Substitutions in a minibinder against RecR

The target is the bacterial recombination protein RecR: MCNILTHEDPCALCADPRRQDDLLCVVEESLDVGAIERTTRYPGRYHVLGHVLSPLDGIGPDELNLAQLLTRVKEGTIREVIVATNPTVEGEATAAYIARLLKPLNVIVSRIATGLPVGGDLEYADEVTMARSLEGRREL

The starting design is a 65-residue minibinder: KTVIREIFLIFLEVIIRKVRELDNEERGTRNTTTTTTTRRRRRRIKARKKKIKRKFRKFLRIFID

Predicted complex (target, then binder):
Amino acid sequence: MCNILTHEDPCALCADPRRQDDLLCVVEESLDVGAIERTTRYPGRYHVLGHVLSPLDGIGPDELNLAQLLTRVKEGTIREVIVATNPTVEGEATAAYIARLLKPLNVIVSRIATGLPVGGDLEYADEVTMARSLEGRREL
Amino acid sequence: KTVIREIFLIFLEVIIRKVRELDNEERGTRNTTTTTTTRRRRRRIKARKKKIKRKFRKFLRIFID
Repeated sequence: MCNILTHEDPCALCADPRRQDDLLCVVEESLDVGAIERTTRYPGRYHVLGHVLSPLDGIGPDELNLAQLLTRVKEGTIREVIVATNPTVEGEATAAYIARLLKPLNVIVSRIATGLPVGGDLEYADEVTMARSLEGRREL
Repeated sequence: KTVIREIFLIFLEVIIRKVRELDNEERGTRNTTTTTTTRRRRRRIKARKKKIKRKFRKFLRIFID
């Protein structure tokens, strides 16, 4: 199993033969991999964007590692892409952009469900919340 | 230019949807004024809407410039 405490691209976790090849979870950063792995409910592989679309910060699509994402999807084993960016304005916009980008390809693009408000009174996203979000995912 | 316009429209749609979701959540609390929990939740919803609208105004300035 790849060491999720490193700065390495979580796509290197694809070397784990126990992981499902047809399921890809797109996250903002490497730390998000740990949050999802702690649920013990996700059997697929990961793609780390490194950023989200952020016009206020000058971050556009070229910064998001999307060429590699497209290449992985076009190689044909992936049936579903789960976009697990944070439920912020930027995270939702990034998810919508990725869904549009992948729409001409023959894959299901889904978005994690959020039972909790963005930046609200919840002090942290815990394992139960993340698991519920994954179970409640919806096709885009 | 086409990519920039596309990103602007996506952000606009996302912001409108989030404000609508918060409006709906607030309407769900409007007829229940008997608890402090309901009052705090309504206040939090209003604060979140204000933050999102402020962010949208900043976003518009970038697109115009």

Two binder helices face the site. On RecR, Leu53, Pro55, Leu56 and Pro61 form a nonpolar patch beside a helix that presents Val89, Ala93, Ala96 and Tyr97 among the charged Glu90, Glu92 and Arg100. All structures and binding outcomes here are computed predictions, not measurements. Each mutant is made from and compared with the working design, the best so far.

What does V14T do, given that binder Val14 rests against target Val89, Glu92 and Ala93? The mutant comes out far behind in the prediction, with no reliable placement on RecR. Threonine swaps a methyl for a hydroxyl, but the contacts do not explain so large an effect.

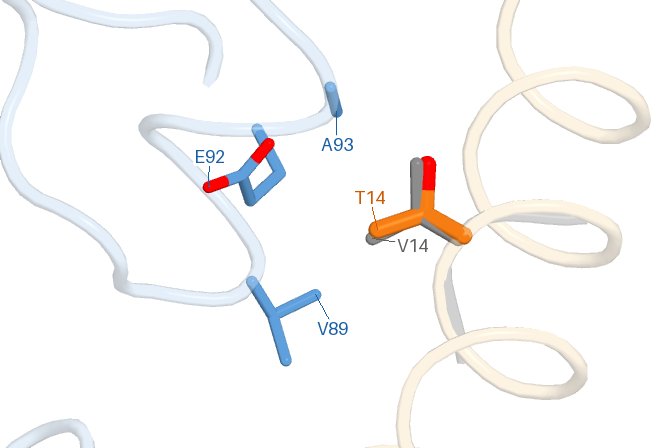
V14T overlaid on the earlier pose, with the old side chain gray, the new one orange, and target Val89, Glu92 and Ala93 blue. Dashes in these pictures mark polar contacts in a single prediction; the text counts only contacts that most of the models share.

How does R48A+K55R+I62L fare? In the binder's second helix, Arg48 has no lasting target contact, Lys55 forms a salt bridge with target Glu90, and Ile62 touches target Pro55 and Leu56. The combination is computed to be strongly unfavorable, leaving the binding mode uncertain. Both interface substitutions are conservative, and none of the three can be singled out.

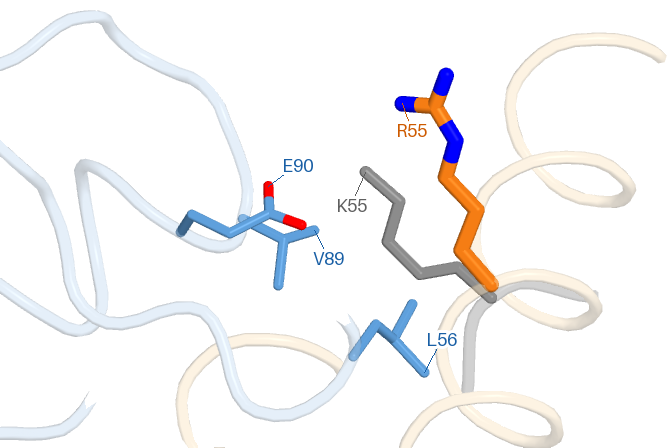
K55R overlaid on the earlier pose, near target Leu56, Val89 and Glu90.

What follows from F11T+V14T+K18M in the first helix? Binder Phe11 lies among target Leu53, Pro55, Val89, Glu90 and Ala93, while binder Val14 meets the target helix and binder Lys18 grazes its start. This mutant is far inferior by the score and cannot be placed with confidence. Losing the aromatic ring plausibly contributes.

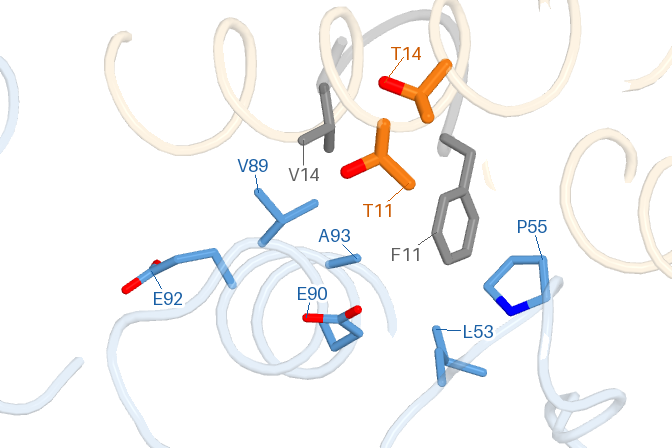
F11T+V14T with target Leu53, Pro55, Val89, Glu90, Glu92 and Ala93.

Where does I10M+F59P land? Binder Ile10 contacts target Ala93, Ala96, Tyr97 and Arg100, and binder Phe59 touches target Pro55. The pair falls far behind in the prediction, without a dependable pose. Proline may disrupt the second helix, although the methionine could also matter.

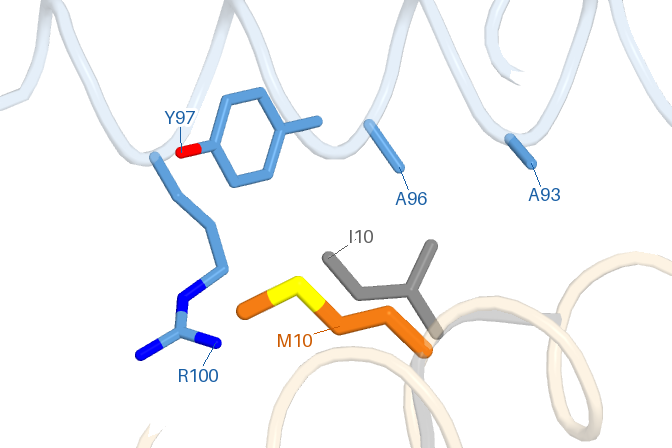
I10M overlaid on the earlier pose, beside target Ala93, Ala96, Tyr97 and Arg100.

What happens with I4P, at a binder loop residue with no steady hold on RecR? It comes out ahead in the prediction and becomes the working design. Pro4 makes no steady contact either, so the interface offers no explanation. Proline may restrain the backbone just before the first helix.

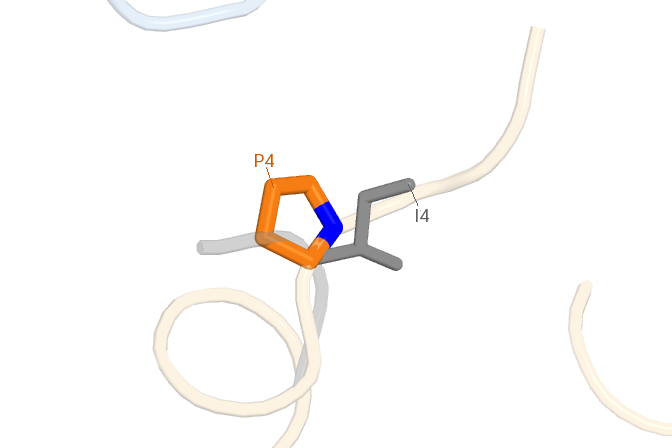
I4P, with no target residue close enough to show.

How does V14T+K18M+R44E compare? Binder Val14 touches target Val89, Glu92 and Ala93. Binder Lys18 touches target Val89 and hydrogen-bonds to the backbone of target Pro87, while binder Arg44 has no regular partner on RecR. The set is computed to be favorable and is carried forward. Thr14 keeps only target Glu92 and Ala93, Met18 lies against target Thr88, Val89 and Glu92, and binder Lys55 gains target Val89. Methionine's nonpolar reach may help, but its share is not isolated.

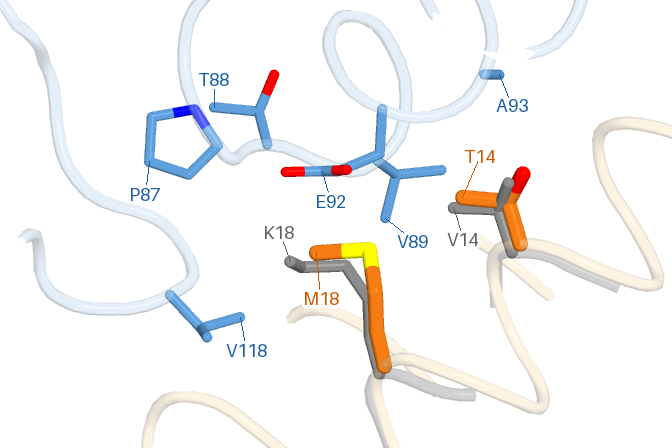
K18M+V14T with target Pro87, Thr88, Val89, Glu92 and Ala93.

What is the effect of F11W, where binder Phe11 spans the target's nonpolar patch and the adjoining helix? The mutant is inferior by the score. Trp11 hydrogen-bonds to the backbone of target Leu53 and reaches target Leu56, while binder Ile7 and Ile62 gain target Leu53 and Pro55, respectively. Added contacts need not mean a better fit, and the larger ring may suit this space less well.

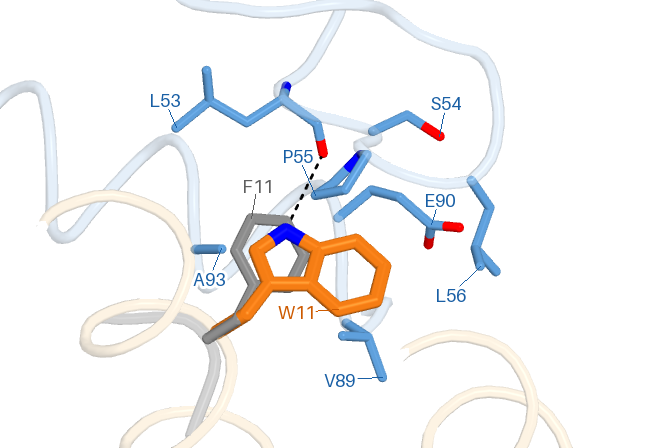
F11W among target Leu53, Pro55, Leu56, Val89, Glu90 and Ala93.

What does T14V change, with binder Thr14 now against target Glu92 and Ala93? The prediction is about level, so threonine stays. Valine regains target Val89 to no clear benefit. The earlier penalty for threonine thus appears to depend on the surrounding sequence, and the gain from V14T+K18M+R44E probably lies with one or both of the other substitutions.

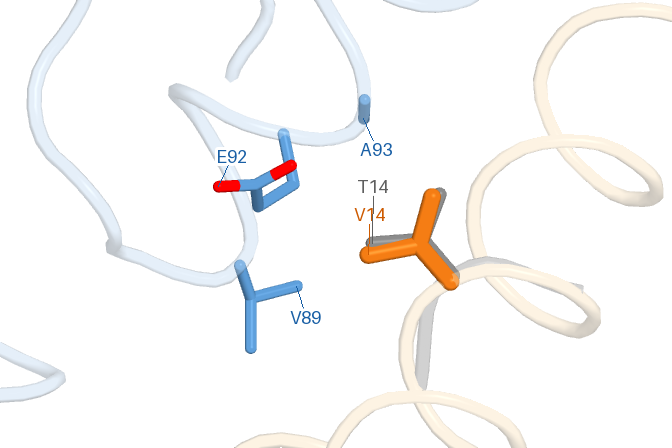
T14V beside target Val89, Glu92 and Ala93.

How does I7M fare, where binder Ile7 meets target Pro61 and Tyr97? It comes out behind in the prediction. Met7 keeps target Pro61 and picks up Leu53 and Pro55, but loses Tyr97. Branched isoleucine may bridge the two parts of the site better than flexible methionine.

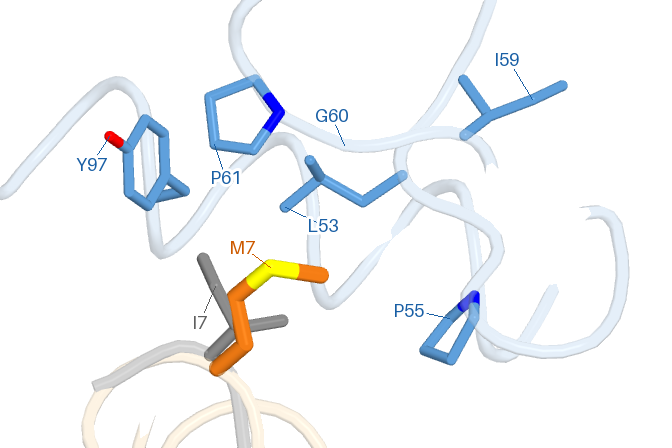
I7M with target Leu53, Pro55, Pro61 and Tyr97.

What comes of I10M+T14K+K58S? Binder Ile10 touches target Ala93, Tyr97 and Arg100, binder Thr14 meets target Glu92 and Ala93, and binder Lys58 leans on target Leu56. The set is computed to be strongly unfavorable, and no trustworthy pose emerges. A long lysine may crowd the target helix, though the causes cannot be separated.

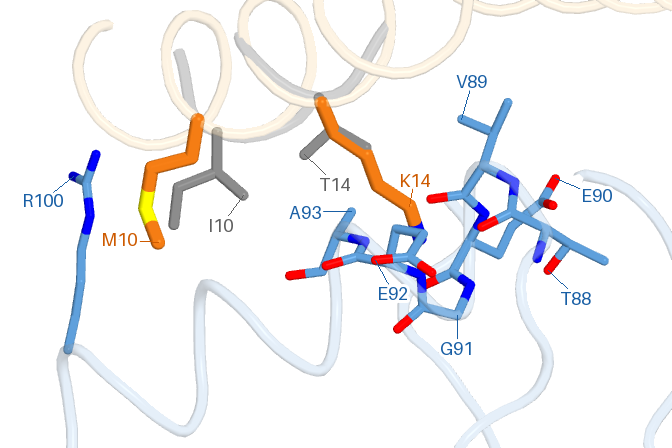
I10M+T14K overlaid on the earlier pose, near target Val89, Glu92, Ala93 and Arg100.

What about D23T, at a position in the binder's first helix without a consistent target contact? The score is essentially unchanged, and Asp23 is retained. Thr23 also finds no steady partner, suggesting that this charge matters little.

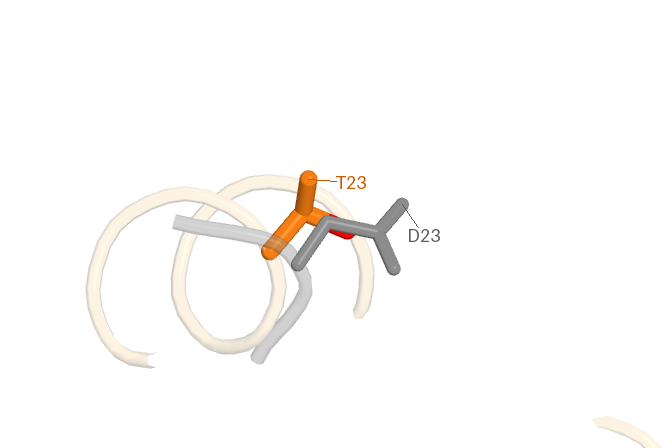
D23T, with no target residue near enough to draw.

Where does I7T+F11L+I62V stand? Binder Ile7 touches target Pro61 and Tyr97, binder Phe11 occupies the middle of the site, and binder Ile62 touches target Leu56. The mutant is far inferior by the score, its position on RecR unresolved. All three side chains shrink, so lost nonpolar surface is a likely cause.

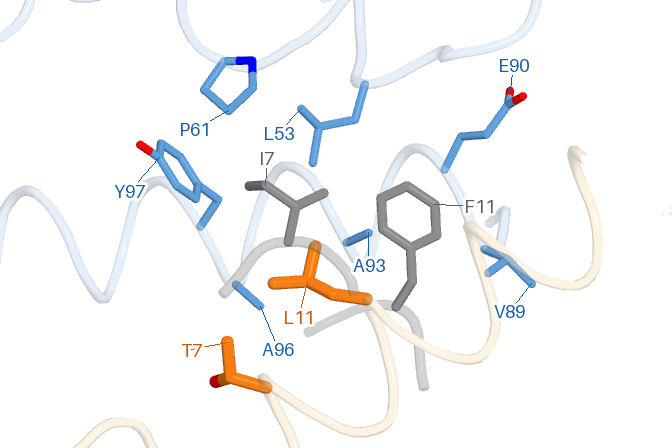
F11L+I7T with target Leu53, Pro61, Val89, Ala93 and Tyr97.

What does I10K do, replacing the binder isoleucine against target Ala93, Tyr97 and Arg100? It comes out far behind in the prediction, with no credible docking. Lysine probably pays for bringing a positive charge onto a nonpolar surface beside target Arg100.

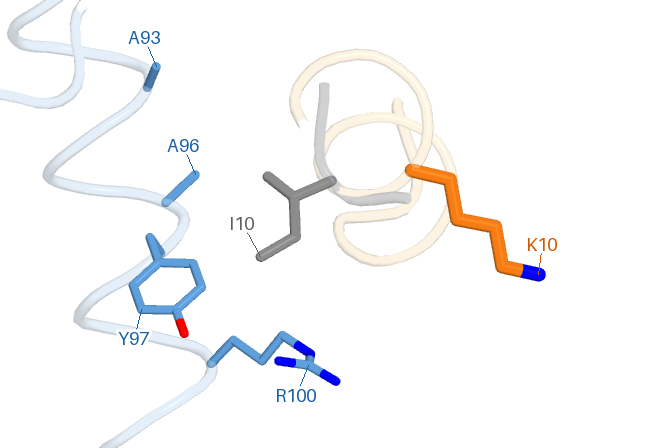
I10K beside target Ala93, Ala96, Tyr97 and Arg100.

How does T14F compare, at the binder threonine facing target Glu92 and Ala93? It is computed to be strongly unfavorable, and the complex becomes uncertain. Since valine and threonine perform alike in this background, the ring is probably too bulky.

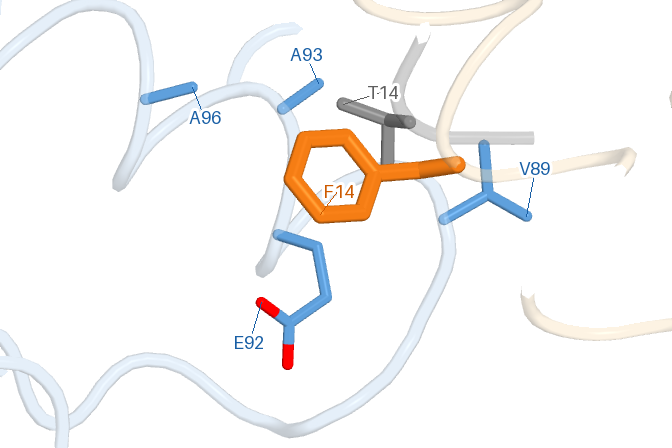
T14F with target Val89, Glu92, Ala93 and Ala96.

What results from I52L+F59Y in the second helix, where binder Ile52 touches target Val89 and binder Phe59 touches target Pro55? The pair is superior by the score and joins the working design. Tyr59 covers target Pro55 and Leu56, while Leu52 only brushes Val89. Binder Val3 gains target Gly58 and Gly60, and binder Pro4 gains target Pro61. Binder Met18, Lys55 and Ile62 lose their packing against target Thr88, Glu90 and Leu56, respectively, though the Lys55 salt bridge remains. The binder may settle better onto the nonpolar patch, but neither substitution can be credited alone.

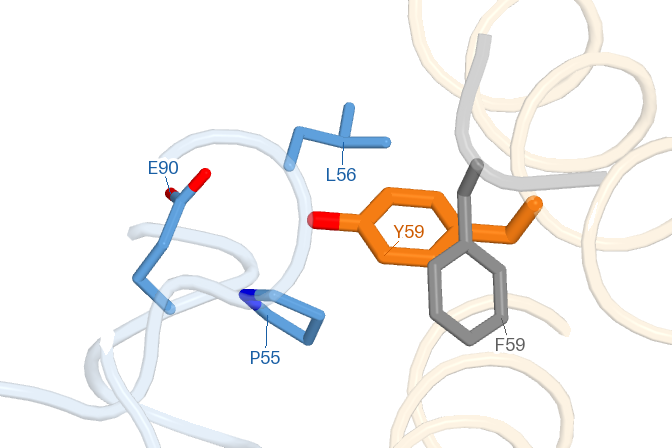
F59Y near target Pro55, Leu56 and Glu90.

What does F11T do by itself, with binder Phe11 still among target Leu53, Pro55, Val89, Glu90 and Ala93? The mutant falls far behind in the prediction. The binder shifts, and Thr11 only skims target Pro55, Val89 and Ala93. A small polar side chain apparently cannot fill the space the ring leaves.

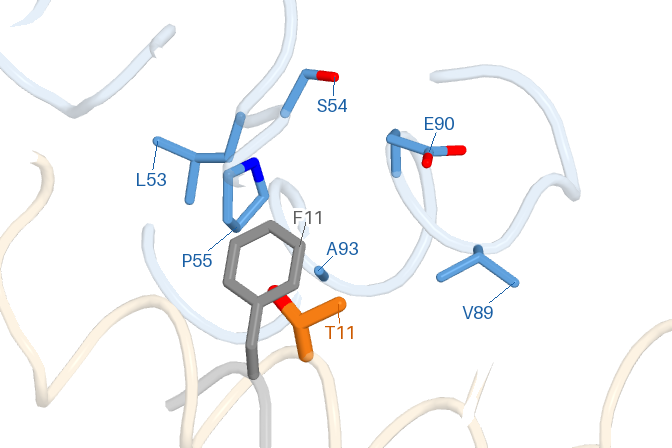
F11T among target Leu53, Pro55, Val89, Glu90 and Ala93.

The best design overall carries I4P+V14T+K18M+R44E+I52L+F59Y. It comes out far ahead of the start in the prediction, with a confidently modelled interface: KTVPREIFLIFLETIIRMVRELDNEERGTRNTTTTTTTRRRRREIKARKKKLKRKFRKYLRIFID

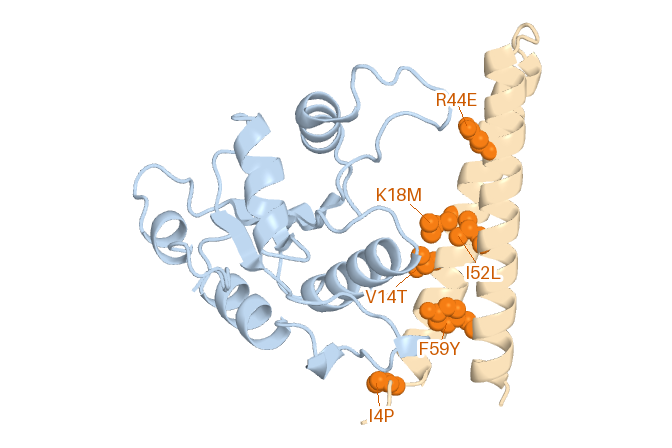
The final complex, with RecR pale blue, the binder pale orange, and side chains that differ from the start as orange spheres.

Against RecR, the predictions favor a largely nonpolar face on the binder's first helix. They prefer phenylalanine at 11 between the target's patch and helix, isoleucine at 7 across target Pro61 and Tyr97, and isoleucine at 10 against target Ala93 and Tyr97. Binder position 14 does best when small: valine or, in the later background, threonine. Around this core, they favor proline at binder position 4 and, on evidence from combined substitutions only, binder Met18 by target Val89 and binder Tyr59 over target Pro55 and Leu56. The best model also pairs binder Lys55 with target Glu90 and binder Glu13 with target Arg100, though neither salt bridge is tested alone. In the binder, the predictions argue against methionine at 7, lysine at 10, threonine or tryptophan at 11, and bulk at 14.